Substitutions in a minibinder against a mycobacterial oxidoreductase

The target is a Mycobacteriaceae protein of the coenzyme F420-dependent NADP oxidoreductase family, possibly just one domain of it. The site spans helices, strands and loops, and mixes nonpolar side chains with polar and charged ones.

Target sequence: MLFSVYWPRLPAVLSATGPIAGKIVIDTMNPLRVDEHFQHSHDLEFMARSSTTEKLQRELPDARVVKAFSTMPSQLLDIRLWHDTPTPPPVFLAGDDTAAKAVVATLARDAGFTALDTGHAAAARSIEQLGVLTHQVGKHNFGGEYQNLAPAILRAGPAVAIGAK

Starting minibinder, 82 residues: SARKTLEYMMKAADRLNELGKVLPEEEYVAAFLKMNDAIDTMSLKPDKKVMKELLILMKEYGVPNPDGEDGEFSLAAINADD

Predicted starting complex, target first:
Amino acid sequence: MLFSVYWPRLPAVLSATGPIAGKIVIDTMNPLRVDEHFQHSHDLEFMARSSTTEKLQRELPDARVVKAFSTMPSQLLDIRLWHDTPTPPPVFLAGDDTAAKAVVATLARDAGFTALDTGHAAAARSIEQLGVLTHQVGKHNFGGEYQNLAPAILRAGPAVAIGAK
Amino acid sequence: SARKTLEYMMKAADRLNELGKVLPEEEYVAAFLKMNDAIDTMSLKPDKKVMKELLILMKEYGVPNPDGEDGEFSLAAINADD
């Protein structure tokens, strides 16, 4: 299982290891760009047409790419911080390989988080936009601080078993 | 544990992203492959030897130890058990 590569270096990684066929590749990235003042922001033009997950899957057609762990800063992926919260934030999953998503979902659940499947690799666009929304919430409500924010889905009433298997 | 796997993986991912911006290509590729292999090995079979090798590698590349330098899974604690 491989976790996220620094995207500009992907050709060099592939040259050194050969094909990554059959490996699960966890895409933890968010599409960012750096302006002339070295400030990072979401690459909204790219995000309108694609996602890091879709691009990674195209570049690695034989890899089992799974979007995961991208809607929280790494410091919030510690379940102990969520002790006083009724439900920890979910890990949102996207990808075309159902078995690979199940493996990554198991990792998330065993770490103490919930896991929510959002569908095929194209659903990663929505997960990345949720990252933009979370950042905007920090900007407009919490003085620009988003390091303590994680998005969640609130469900009223009992679970509905639509497509659940 | 899966909690440790996730914490170590994400700290390593953050650091490898920063190293990818600055390291020469061959050094970045080596760091990426060694770190990924060490974390994958730890996730499958987290014994003392595997943990020691992972922690040495994390220190080499400047990856913060999620358990801290003084915790039960630090190089000092593991070496003291020998």

All structures and binding outcomes here are computed by a model, and none is measured. Each step alters the baseline, meaning the best design so far, and is compared with it.

1. Binder L6, in helix 1, rests against target F69, A111 and F113. How would binding shift if the binder took on L6R? It is predicted to weaken greatly, so the starting design remains the baseline. The variant cannot be placed reliably on the target, leaving no new contacts to inspect. Burying a charge in this nonpolar patch is probably too costly.

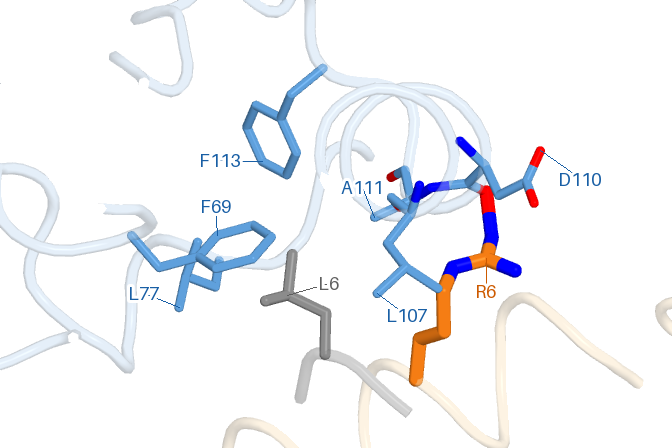
L6R, with the old side chain in gray, the new one in orange, and target F69, L77, L107, D110, A111 and F113 in blue. Only one of the repeated predictions is pictured each time, with dashes for its possible hydrogen bonds; the description keeps to bonds found in a majority of the models.

2. Binder E7, in helix 1, forms a salt bridge with target R80 but lies near the like charge of D78. Binder L33, in helix 2, only grazes target A16 and T17. Is E7Q with L33F likely to harm binding? No, the predicted effect is beneficial, and both substitutions enter the baseline. Q7 gives up the salt bridge and lies against D78, while F33 covers target M1, A16 and T17. Relief of repulsion and fuller packing are both plausible reasons, but their shares cannot be separated.

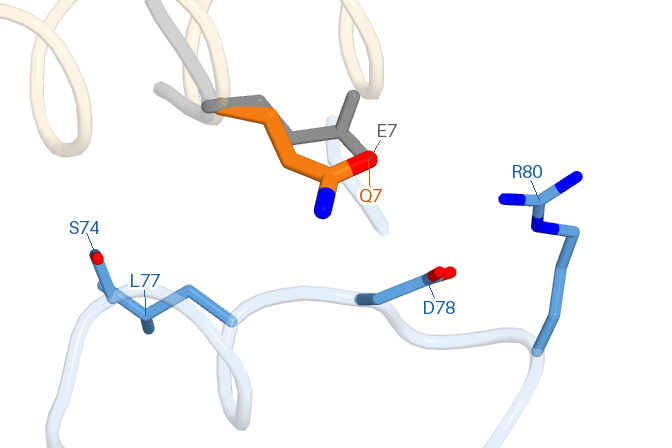
E7Q beside target S74, L77, D78 and R80.

3. Binder G20, in helix 1, hydrogen-bonds through its backbone to target R9, and binder F33 covers target M1, A16 and T17. What is the verdict on G20L with F33N: tighter, looser or the same? Much looser, by prediction, and neither is kept. L20 presses against target Y6, R9 and V13, while N33 only brushes G18. The binder shifts, and the backbone bonds from its positions 20 and 23 to R9 disappear. Crowding at position 20, loss of the ring at 33, or both may be responsible.

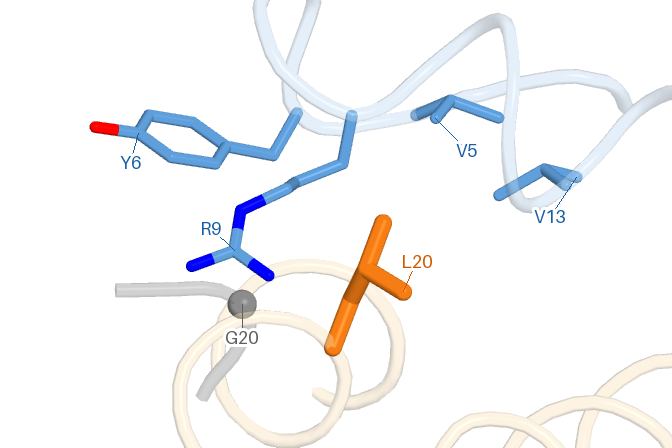
G20L among target V5, Y6, R9 and V13.

4. Binder D81, in helix 4, has no lasting contact with the target. It is a basic question, but what does D81A do to affinity? It leaves predicted affinity about where it was, and the baseline stands. A81 makes no lasting contact either, which probably explains the indifference. Elsewhere, target M1 gains contact with binder D40 and loses it with F32.

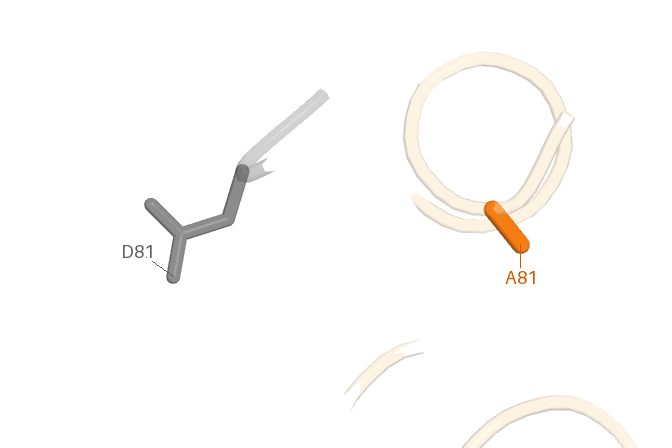
D81A, with the old binder overlaid on the new pose and no target residue near enough to draw.

5. In the current baseline, binder L6 touches target F69 and A111. Does L6V affect how the binder binds? In the model it does not appear to, and leucine stays. V6 keeps both partners and also meets target L107. The patch seems to accept a smaller side chain that is still nonpolar.

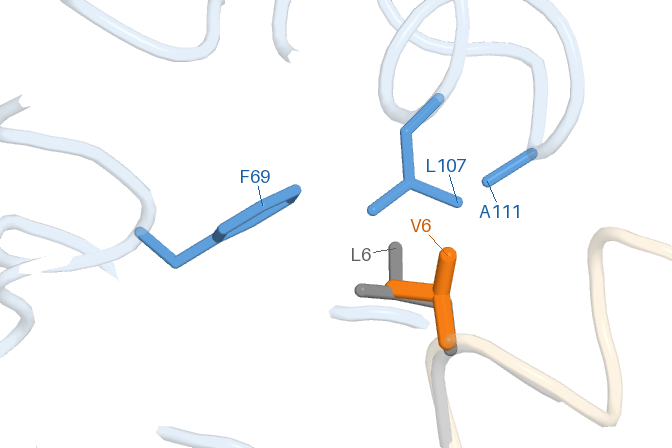
L6V against target F69, L107 and A111.

6. Early in helix 1, binder A2 touches target D110, and binder R3 lies against target R80 despite their shared positive charge. What happens to affinity when A2G and R3L are introduced? Predicted affinity holds roughly steady, and the pair is not adopted. G2 only skims target D110 and A111, L3 contacts D78 and R80, and binder Q7 loses its packing against D78. Reduced repulsion may offset lost packing, or neither substitution may matter much.

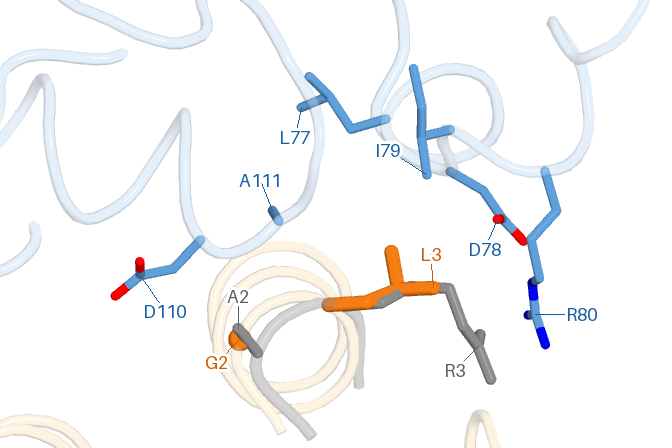
R3L and A2G near target D78, I79, R80, D110 and A111.

7. In helix 2, binder Y28 lies against target V5, R9 and V13 and hydrogen-bonds to the backbone of Y6. Binder F32 nestles among target M1, F3, V5 and V13. How would binding shift with Y28H and F32Y? It is expected to weaken, so the baseline is unchanged. H28 retains only R9. Y32 gains a hydrogen bond to the backbone of target L2 but loses F3. The shorter reach of histidine is a plausible cause, although the added hydroxyl at position 32 could also contribute.

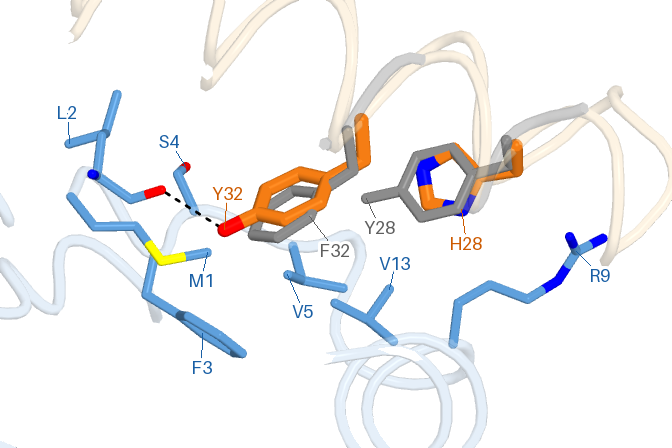
F32Y and Y28H with target M1, L2, F3, V5, R9 and V13.

8. Binder L6 sits against target F69 and A111, while binder E72, in a loop, has no regular partner on the target. Is L6K with E72M likely to harm binding? Yes, the predicted harm is large, and both are discarded. No dependable bound arrangement emerges. E72M is not tested alone, but the resemblance to L6R points to the positive charge at position 6.

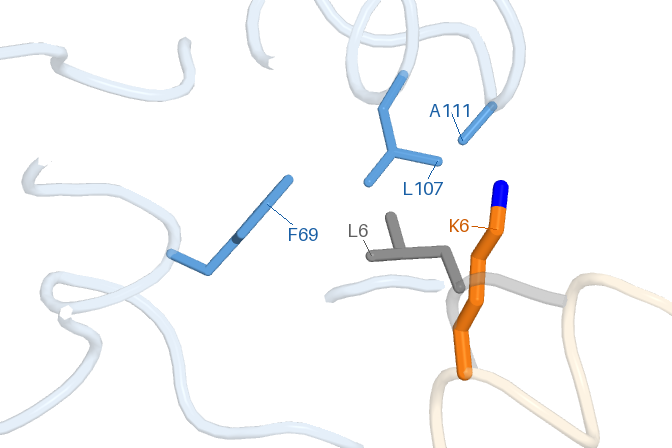
L6K overlaid on the earlier design's pose, with target F69, L107 and A111.

9. Neither binder V22, at the end of helix 1, nor loop residue E72 touches the target consistently. Is binding tighter, looser or the same with V22G and E72R? About the same in the model, so neither is carried forward. G22 just grazes target R9, and R72 finds no stable partner. Some packing changes elsewhere, but both side chains seem peripheral to the interface.

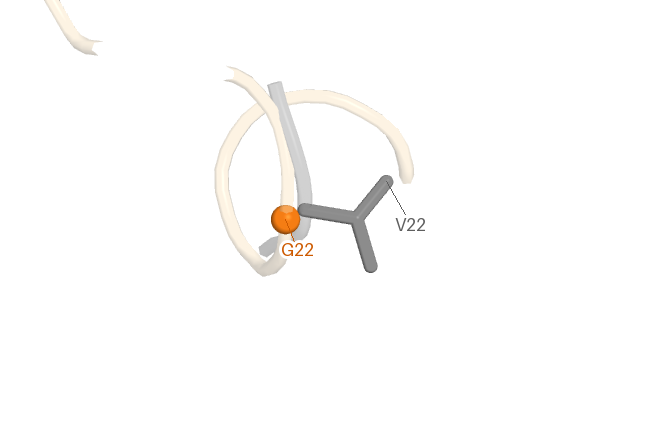
V22G, with no target residue close enough to show.

10. Binder K4, in helix 1, lacks a lasting target contact, as does E72. Put simply, what do K4L and E72P do to affinity? They raise predicted affinity, and both join the baseline. Neither new residue engages the target steadily. Elsewhere, binder D67 forms a salt bridge with target R80 and binder A2 meets A111, while binder F32 and N36 lose contact with target M1. Proline might restrain the loop in a way that positions D67, but direct contacts do not explain the gain, and K4L may share the credit.

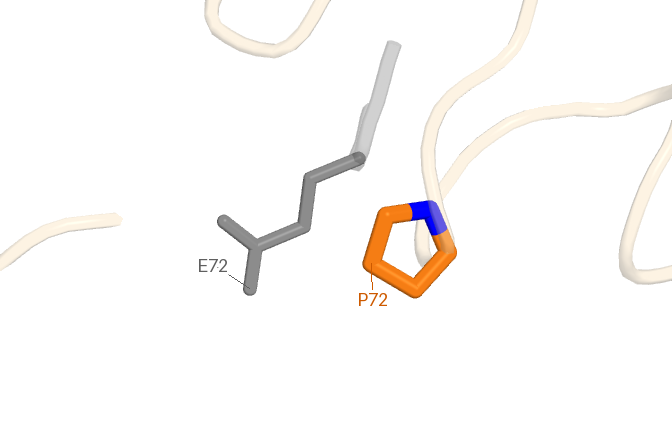
E72P, with the old binder superimposed on the new pose and no target residue within drawing range.

11. Binder R3 still lies against the like-charged target R80. Does R3N affect how the binder binds? It seems to: modelled binding weakens, and arginine stays. N3 touches target I79 and hydrogen-bonds to its backbone, but binder A2 parts from target A111, and the bridge from binder D67 to R80 breaks. These indirect losses may outweigh the new bond and any relief of repulsion.

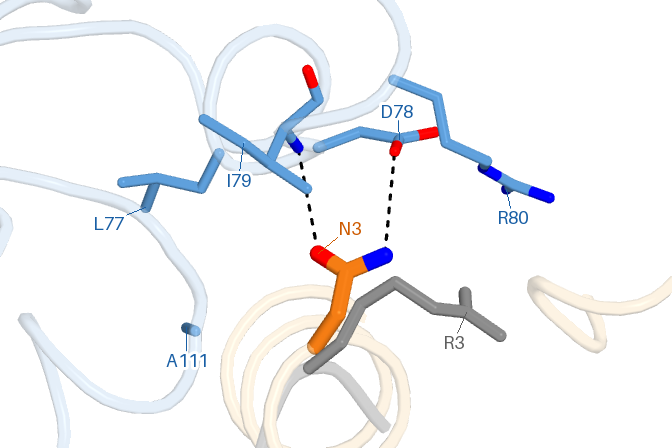
R3N near target L77, D78, I79, R80 and A111.

12. Binder D47, in helix 3, makes no persistent contact with the target. What happens to affinity when D47M is introduced? Computed affinity rises, and the variant becomes the baseline. M47 has no persistent target contact either. In helix 1, however, binder M9 gains target F69, M10 gains L2 and K11 gains S74. Meanwhile, binder A2 loses target A111, L6 loses L77, and Q7 loses a hydrogen bond to D78. The effect is presumably indirect, perhaps a change in how helix 1 sits, and the contacts do not reveal how it arises.

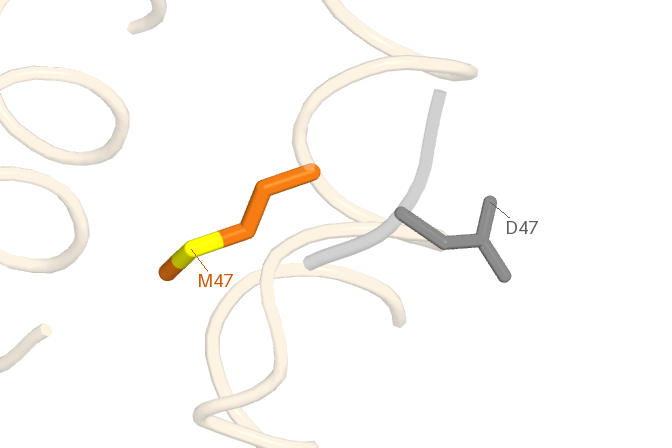
D47M, with the old binder laid over the new pose and no target residue near enough to appear.

13. Binder A2 touches target D110, and binder F32 lies among target M1, F3, V5 and V13. How would binding shift if the binder took on A2H and F32L? It is predicted to weaken, and neither is retained. H2 still touches D110, but L32 reaches only V13. Binder L6, M9 and M10 also lose target F113, F69 and L2, respectively. Removal of the broad ring at position 32 looks the likelier cause, though A2H cannot be cleared.

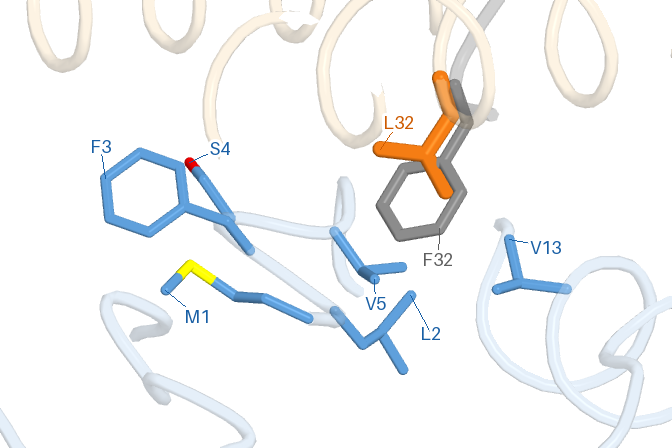
F32L with target M1, L2, F3, S4, V5 and V13.

14. Binder F32 has those same baseline partners, and its neighbor F33 covers target M1, A16 and T17. Is F32L with F33Y likely to harm binding? Yes, the model predicts harm, so both phenylalanines stay. Y33 hydrogen-bonds to T17 and to the backbones of A16 and T17. Yet L32 again reaches only V13, and the same helix 1 contacts vanish. The repetition strengthens the case against F32L and leaves the effect of F33Y alone unknown.

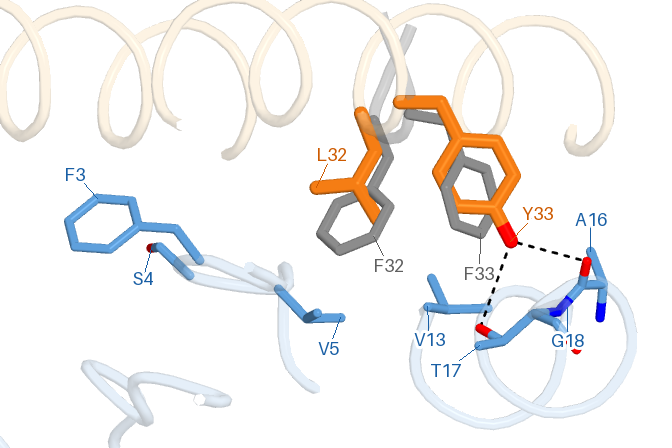
F32L and F33Y beside target F3, V5, V13, A16 and T17.

15. Binder R3 remains next to target R80, positive charge beside positive charge. What is the verdict on R3Q: tighter, looser or the same? Much the same, by prediction, and the baseline holds. Q3 hydrogen-bonds to the backbones of target L77, I79 and A111 and rests against D78, I79 and A111. Binder Q7 gains target L77, while binder M9 loses F69. The new hydrogen bonds may do little more than replace bonds to water.

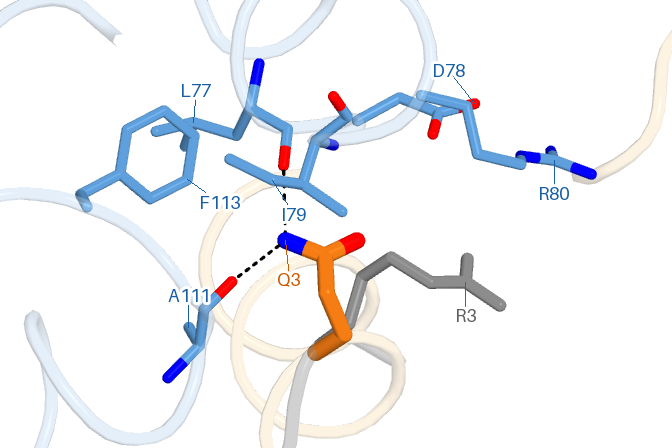
R3Q among target L77, D78, I79, R80, A111 and F113.

16. Binder R3 contacts target R80, and the backbone of binder G20 bonds to target R9. In plain terms, what do R3K and G20Q do to affinity? They sharply reduce predicted affinity, and neither is kept. K3 touches target A111. Q20 keeps the backbone bond, adds a side-chain bond to R9 and leans on target Y6. Binder K21 loses Y6, and binder L6 and M9 lose target F113 and F69. As in step 3, a large loss accompanies a bigger residue at position 20, suggesting limited room there, although neither step isolates that substitution.

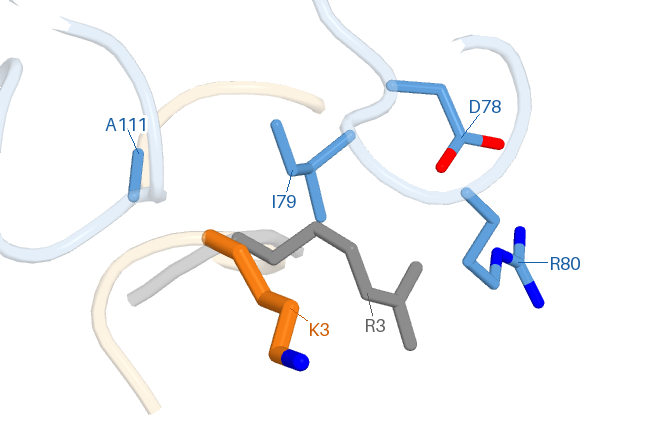
R3K near target D78, I79, R80 and A111.

The best design overall is the baseline from step 12. It carries K4L, E7Q, L33F, D47M and E72P, is predicted to bind far better than the starting design, and has a confidently modelled interface.

Final sequence: SARLTLQYMMKAADRLNELGKVLPEEEYVAAFFKMNDAIDTMSLKPMKKVMKELLILMKEYGVPNPDGEDGPFSLAAINADD

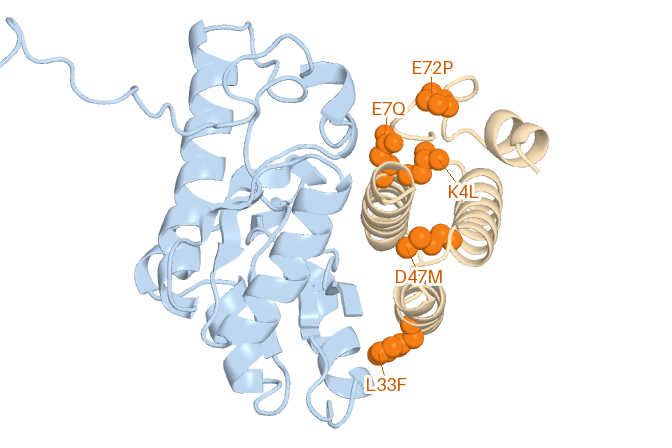
The final complex, with the target in pale blue, the binder in pale orange, and side chains that differ from the start as orange spheres.

The predictions favor a binder whose helices 1 and 2 carry the interface. In helix 1, binder L6, M9 and M10 cover the nonpolar patch around target F69, and position 6 accepts leucine or valine. In helix 2, the favored residues are aromatic: Y28 against target V5, R9 and V13, F32 against M1, F3, V5 and V13, and F33 against M1, A16 and T17. Glycine is preferred at binder position 20, where its backbone and that of L23 bond to target R9. Neutral Q7 appears to suit the vicinity of target D78, though it is tested only alongside F33. Binder M47 and the pair L4 and P72 also improve predicted binding, apparently indirectly.

The predictions argue most clearly against positive charge at binder position 6. On the evidence of paired substitutions, they also disfavor bulk at 20 and smaller side chains at 28, 32 and 33. Position 3 tolerates glutamine, and leucine alongside A2G, but asparagine fares worse. Extra hydrogen bonds alone are a poor guide here, since several variants gain them while losing packing and show no rise in predicted affinity.